# Side-chain preferences of a nanobody designed against 8-oxo-dGTP diphosphatase

The target is an 8-oxo-dGTP diphosphatase from Cyclobacteriaceae, a type of enzyme that hydrolyses an oxidised nucleotide before it can enter DNA. The site consists mainly of strands and loops, with a short helical stretch, and mixes hydrophobic and charged side chains.

Target sequence: MNKIIPVSCAVIFFQDKILAVRRSPQMPLAGFWEFPGGKVEKAESAQQCLQREILEELNLKIQIGNELPLSEHSYIEGITIQLIPFLAQINSGEITLLEHDKYLWLGVNELFEVNWAIADIPIVQYLKENWTELITD

Starting nanobody: EVQLVESGGGLVQPGGSLTLSCAASGSTFGIILTAWYRQAPGKKRELVAGIIDQRDTFYMDSVKGRFTISRDNAKNSVYLQMNSLRAEDTAVYYCAAFVRIGLDIYDYWGQGTLVTVSS

Predicted structure:
Amino acid sequence: MNKIIPVSCAVIFFQDKILAVRRSPQMPLAGFWEFPGGKVEKAESAQQCLQREILEELNLKIQIGNELPLSEHSYIEGITIQLIPFLAQINSGEITLLEHDKYLWLGVNELFEVNWAIADIPIVQYLKENWTELITD
Amino acid sequence: EVQLVESGGGLVQPGGSLTLSCAASGSTFGIILTAWYRQAPGKKRELVAGIIDQRDTFYMDSVKGRFTISRDNAKNSVYLQMNSLRAEDTAVYYCAAFVRIGLDIYDYWGQGTLVTVSS
Repeated sequence: MNKIIPVSCAVIFFQDKILAVRRSPQMPLAGFWEFPGGKVEKAESAQQCLQREILEELNLKIQIGNELPLSEHSYIEGITIQLIPFLAQINSGEITLLEHDKYLWLGVNELFEVNWAIADIPIVQYLKENWTELITD
Repeated sequence: EVQLVESGGGLVQPGGSLTLSCAASGSTFGIILTAWYRQAPGKKRELVAGIIDQRDTFYMDSVKGRFTISRDNAKNSVYLQMNSLRAEDTAVYYCAAFVRIGLDIYDYWGQGTLVTVSS
């Protein structure tokens, strides 16, 4: 038996920058920066999950674009966590921090000026290496 | 961190029943999945059943219809009801919790409880 648990996150971009959010003092790993997102629920797609999570966390409606390279982590036999990042753009709304305590718009040369949560680092590295194709275009 | 304590193992005759429990303590906020694994002598550890969030359950084929996993939110506990037990169900049963912190996943384990099915 192999159970796959999908987790999705959004790389929201605007004007050659991406959105990073900081975990609030009340959250585990407070002060670390992450891409917003969450666990995909049984009755929804990864894209539906992301639209729900971003609305709940940031009060934004987003247009979901290309999927970025996913990663899989097999912690022990029978369970695999799929981490599924998507590019996204703001469709409507203004950022309201409903869960996080700070946000920043980061350009390519600013990506490593904040302390990212460990799982987010491979996504940030991929963005830096492919920035022109993913964010500027 | 999460600490897990299993209980309910023991000796039972074929066709009998046992209920295993897994009590979680510590920082349980981020648990996304609690699962039961088992390891019989000379075999690989195998996933038996799991519960995601509050109600999304799954089972290995050989235990479907005989085993039921459930959760008591008030007690931070997960249970495995094992009915119609067979000799092949003899194993050490382990509870595992999977905790999401951001995009990272951490696994925590109990020490196991022995179930013996023997006539």

Residues are numbered sequentially along each chain, not by an antibody scheme. All structures are predictions, and the effect of each substitution is computed from them rather than measured. Each variant is made from, and compared with, the working design, meaning the best-ranked sequence so far.

## I52Y

Ile52 in CDR2 rests against the target's Ile5 and Lys39. With tyrosine here, the variant ranks lower and is not kept. Its placement on the target is uncertain, so crowding by the larger ring is only a possible explanation.

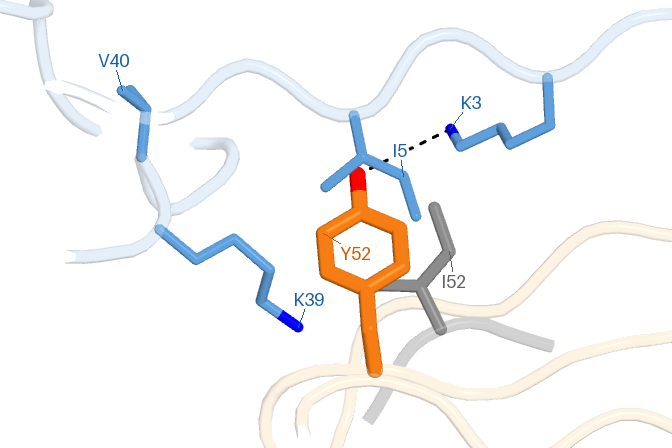
I52Y, with the old side chain in gray, the new one in orange, and target Lys3, Ile5, Lys39 and Val40 in blue. Dashes in these pictures mark polar contacts in a single prediction; the text counts only contacts that most of the models share.

## Q54D

Gln54 in CDR2, which has no consistent contact with the target, becomes aspartate. The variant ranks better and becomes the working design. Asp54 also lacks a stable partner, but binder Asp56 gains a salt bridge to target Lys3 while losing its packing against target Lys42, and the backbone of binder Ile101 gains a hydrogen bond to target Arg23. Extra negative charge may suit a loop facing several lysines, although any such effect is indirect.

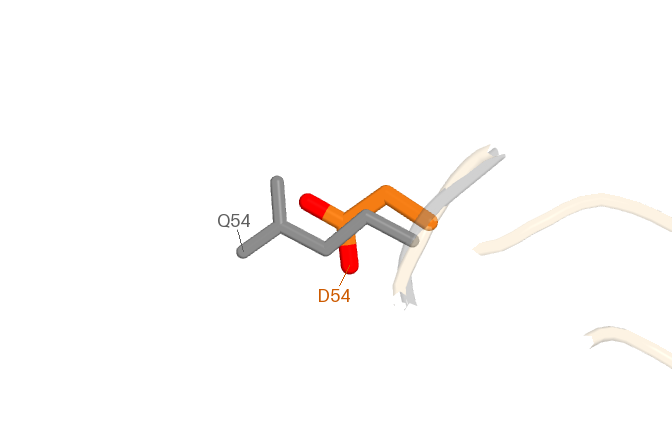
Q54D, with no target residue near enough to be drawn.

## D104L

In the working design, Asp104 of CDR3 forms a salt bridge with target Arg23 and hydrogen bonds to the backbone of target Ile118 and Ala119, while lying near the like-charged Asp120. Substituting leucine is predicted to be deleterious, and aspartate stays.

Leu104 retains only packing against target Ala119. Binder Ser27 and Phe29 gain contacts with target Pro28 and Gln26, but CDR3 loses others with target Arg23, Gly38 and Cys9. The aspartate's polar interactions probably outweigh any repulsion it experiences.

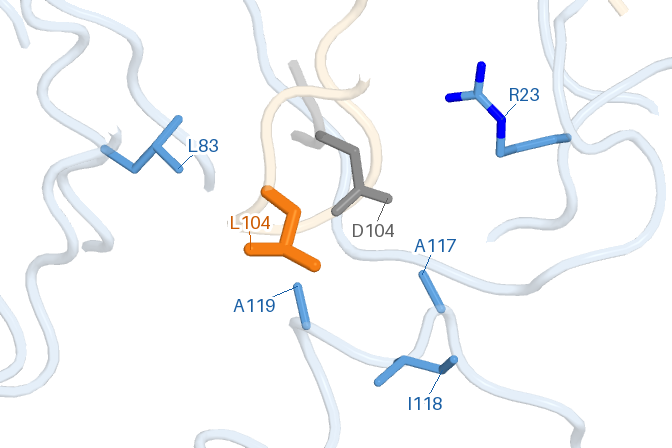
D104L among target Arg23, Leu83, Ala117, Ile118 and Ala119.

## V99Q

Glutamine replaces Val99, a CDR3 residue without a persistent target contact. This variant ranks far higher, and V99Q is carried forward with Q54D. Gln99 makes no lasting contact either, so the contacts do not explain the gain; an effect on loop conformation is one possibility.

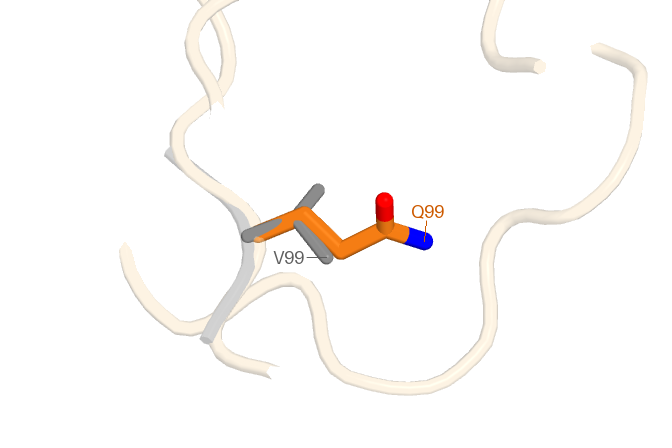
V99Q, with no target residue within drawing distance.

## L103K

Leu103 in CDR3 lies against target Cys9, Leu83 and Asp120. When it becomes lysine, predicted binding is much weaker, and leucine is retained. No reliable binding geometry emerges. Although target Asp120 offers a possible charge partner, burying an ammonium group beside the nonpolar residues probably costs too much.

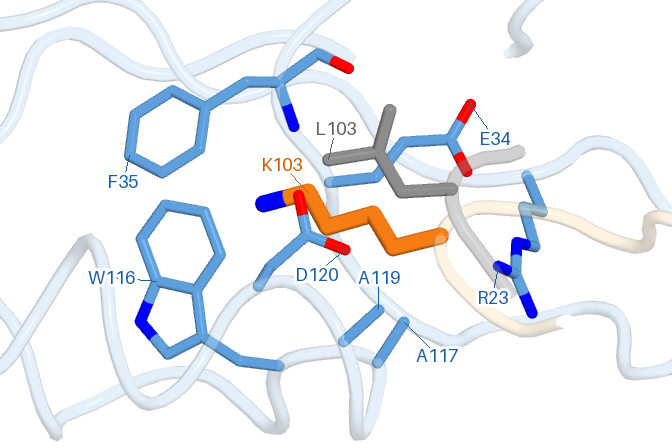
L103K overlaid on the working design's pose, with target residues including Arg23, Glu34, Phe35 and Asp120.

## D53W

Asp53 in CDR2, salt-bridged to target Lys39, is changed to tryptophan. The variant ranks far worse and is set aside. It cannot be positioned with confidence, plausibly because the neutral indole cannot form the ion pair and also demands more room.

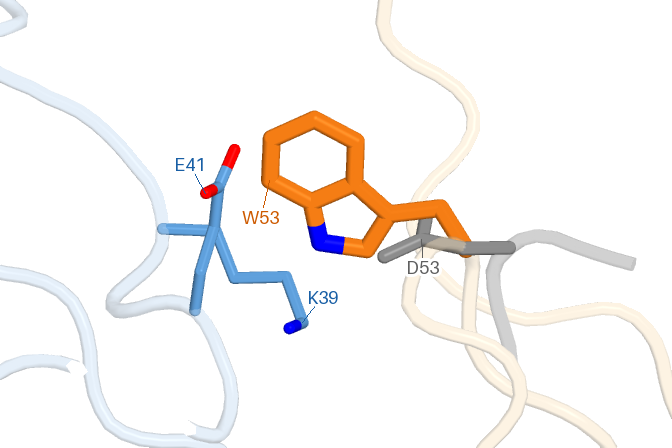
D53W beside target Lys39 and Glu41.

## I105M

Ile105 in CDR3 contacts target Tyr75 and Ile81. The methionine variant is predicted to bind more weakly, leaving the working design unchanged. Met105 touches the same two residues, so no lost partner accounts for the result. A branched, less flexible hydrophobic side chain may simply fit this surface better.

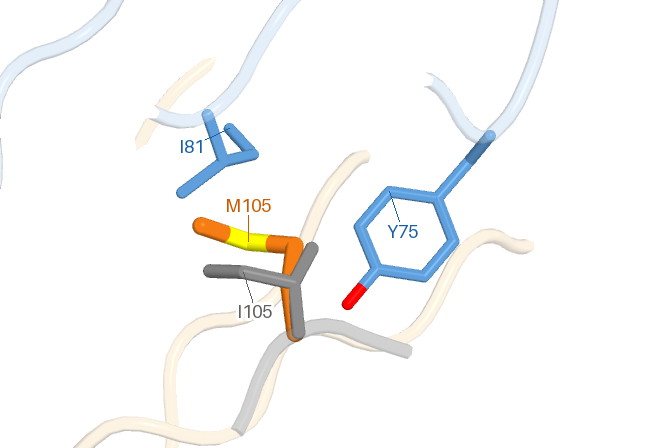
I105M with target Tyr75 and Ile81.

## G102N

Gly102 in CDR3 only grazes target Arg23 and Glu34. Introducing asparagine is predicted to be strongly deleterious, and glycine remains. The modelled complex is too uncertain to assign contacts. There may be no space for a side chain, or the loop may need backbone angles that glycine adopts most easily.

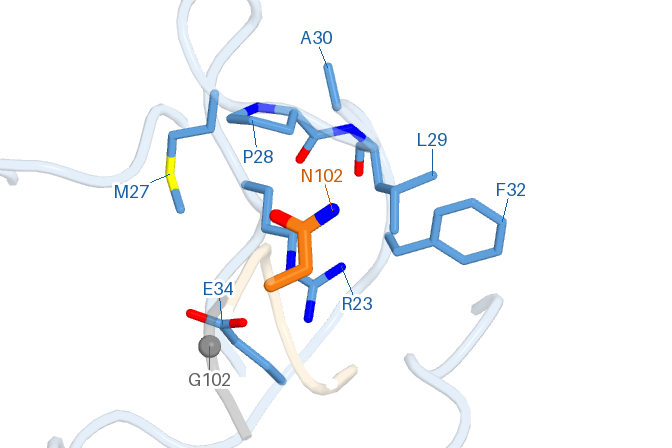
G102N superimposed on the working design's pose, with target residues including Arg23, Pro28, Leu29 and Glu34.

## D104Y

Tyrosine replaces binder Asp104, which now pairs with target Arg23 and hydrogen bonds to the backbone of target Ala119. The variant ranks far lower and is not adopted. No dependable pose is obtained. The likely cost is loss of the carboxylate, compounded by a ring that holds its hydroxyl too far out to take over the hydrogen bond.

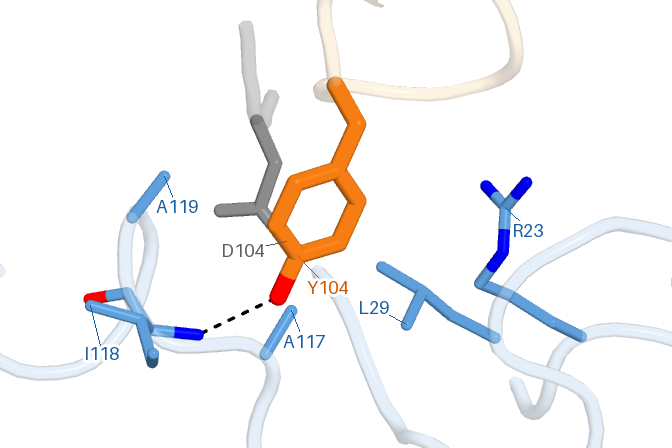
D104Y near target Arg23, Leu29, Ala117, Ile118 and Ala119.

## D104W

The same aspartate, linked to target Arg23 and Ala119, is exchanged for tryptophan. Predicted binding is far weaker, so Asp104 stays. The arrangement of the complex is unresolved, but a bulky, uncharged ring seems poorly suited to replace a compact hydrogen-bond acceptor.

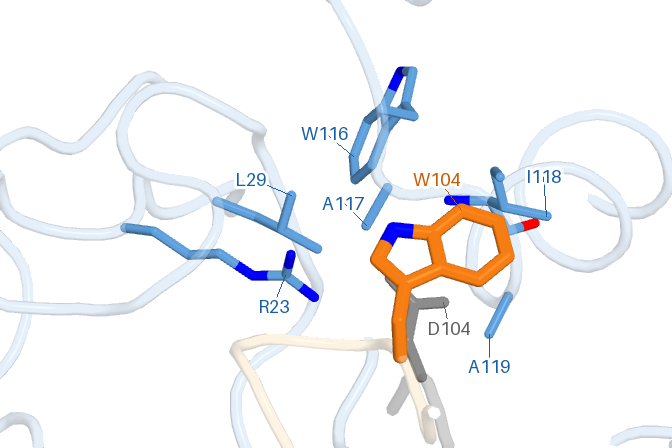
D104W laid onto the working design's pose, with target residues including Arg23, Trp116 and Ala119.

## G102K

Binder Gly102, in slight contact with target Arg23 and Glu34, becomes lysine. This ranks far worse than the working design and is dropped. The prediction settles on no convincing orientation. Since neutral asparagine also fares badly, limited space or backbone geometry is a likelier cause than charge alone.

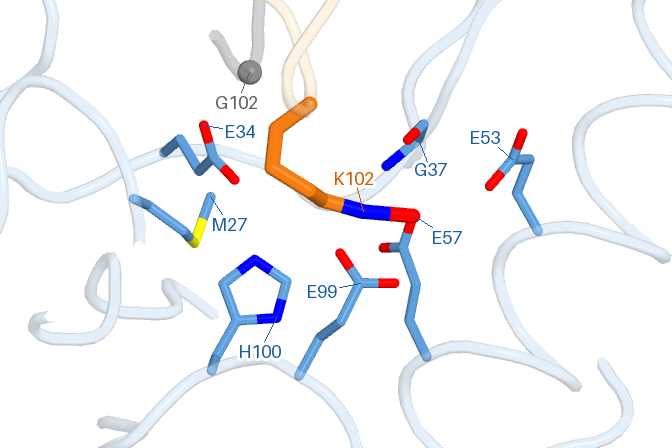
G102K with target residues including Glu34, Glu53, Glu57 and Glu99.

## Y106V

Tyr106 in CDR3 leans on target Leu29. With valine in its place, the nanobody is predicted to bind much more weakly, and tyrosine is kept. Val106 has no consistent target contact, and binder Leu47 loses its packing against target Ile79. Valine appears too short to reach the leucine, and the ring may also help to orient CDR3.

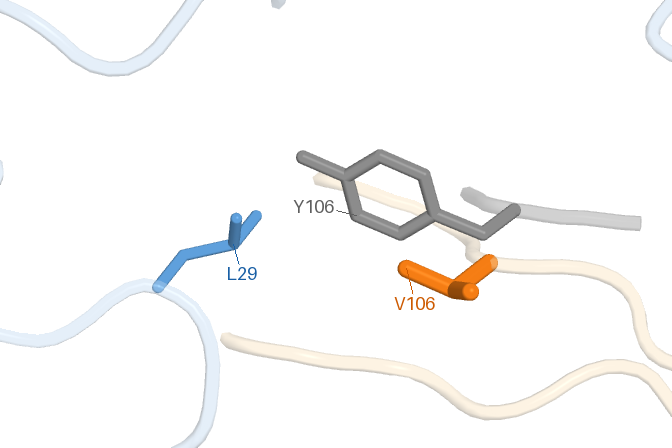
Y106V and target Leu29.

## D104I

Isoleucine is substituted for binder Asp104, the partner of target Arg23 and the Ala119 backbone. The variant ranks much lower and is discarded. Its pose is uncertain. Like the other replacements here, isoleucine lacks the carboxylate; branching next to the backbone might explain a larger penalty than leucine's, although the two are tested in different working designs.

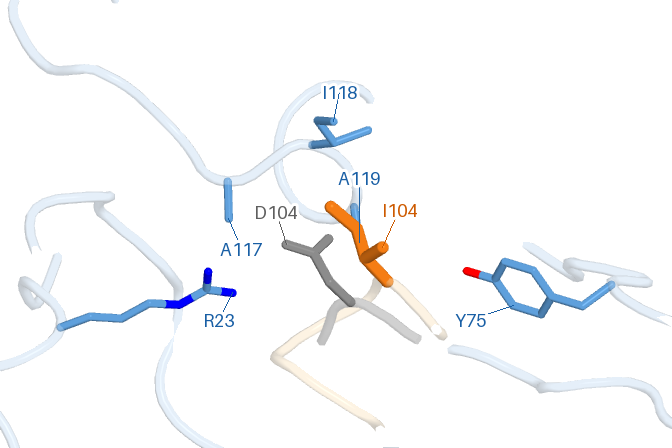
D104I placed on the working design's pose, with target Arg23, Tyr75, Ala117, Ile118 and Ala119.

## D53S

Serine takes the place of binder Asp53, which pairs with target Lys39. The substitution is predicted to be strongly deleterious and is not carried forward. Ser53 finds no steady partner. Binder Ile52 also loses contact with target Lys3, while binder Ile101 gains one with target Leu29 and binder Asp104 is no longer close to target Asp120. Because small serine and large tryptophan both rank far worse, the missing charge is the probable common cause.

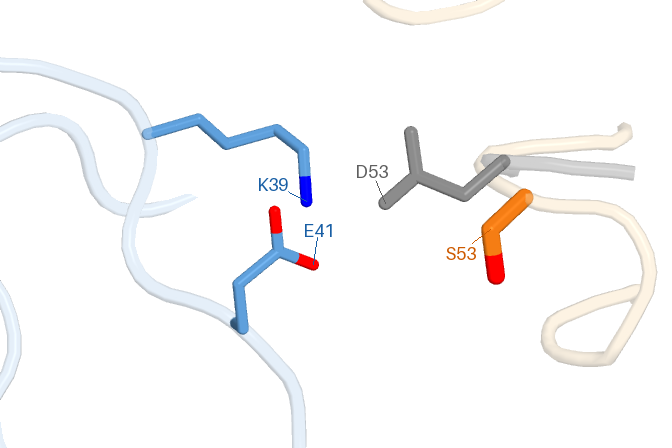
D53S next to target Lys39 and Glu41.

## F98L

Phe98 in CDR3 sits against target Ile76 and Ile79. Changed to leucine, it gives a variant that ranks far better and becomes the working design. Leu98 contacts the same pair, so the identity of its partners does not explain the improvement. A smaller aliphatic side chain may nest against the two isoleucines more comfortably than a flat ring.

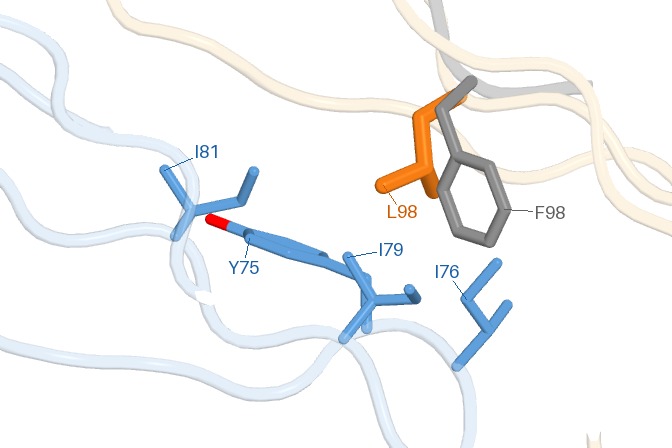
F98L with target Tyr75, Ile76, Ile79 and Ile81.

## I105E

Binder Ile105, packed against target Tyr75 and Ile81, becomes glutamate. Predicted binding is much weaker, and isoleucine is retained. No trustworthy pose is found. Placing a carboxylate on this largely nonpolar surface probably carries a desolvation cost, consistent with the milder penalty for hydrophobic methionine.

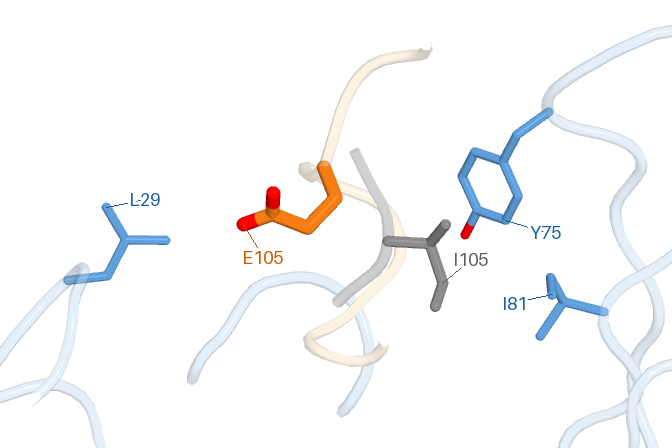
I105E overlaid on the working design's pose, with target Leu29, Tyr75 and Ile81.

## Q54D, F98L and V99Q together

The best design carries Q54D, F98L and V99Q. It ranks far higher than the starting nanobody, and its interface is predicted with confidence.

Final sequence: EVQLVESGGGLVQPGGSLTLSCAASGSTFGIILTAWYRQAPGKKRELVAGIIDDRDTFYMDSVKGRFTISRDNAKNSVYLQMNSLRAEDTAVYYCAALQRIGLDIYDYWGQGTLVTVSS

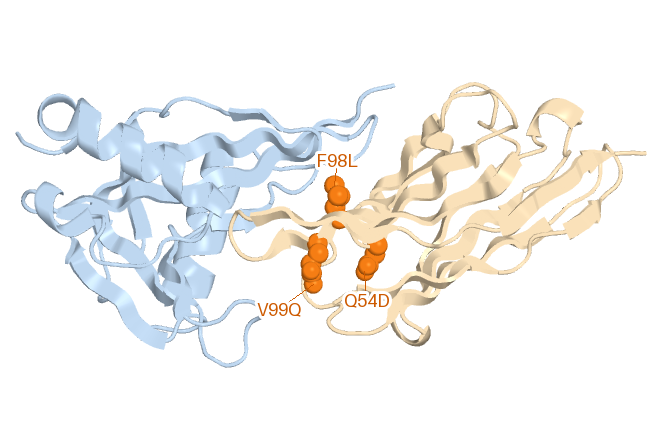
The whole final complex, with the target in pale blue, the binder in pale orange and the side chains that differ from the start as orange spheres.

The predictions favor a CDR3 that combines fitted hydrophobic packing with an acidic anchor. Binder Leu98 meets target Ile76 and Ile79, binder Leu103 meets target Cys9 and Leu83, binder Ile105 meets target Tyr75 and Ile81, and binder Tyr106 reaches target Leu29. The anchor, Asp104, engages target Arg23 and the Ala119 backbone, while in CDR2 Asp53 pairs with target Lys39. Framework residues Tyr37, Leu47 and Trp109 add contacts along the target's Ile76 to Ile79 segment, although their preferences are untested.

Binder positions with little or no direct contact also affect the ranking: the models prefer aspartate at 54, glutamine at 99 and glycine at 102. They disfavor removing the carboxylate at 53 or 104, introducing lysine at 103 or glutamate at 105, and shortening Tyr106 to valine. At 52, 98 and 105, they favor branched aliphatic side chains over the aromatic or more flexible alternatives examined.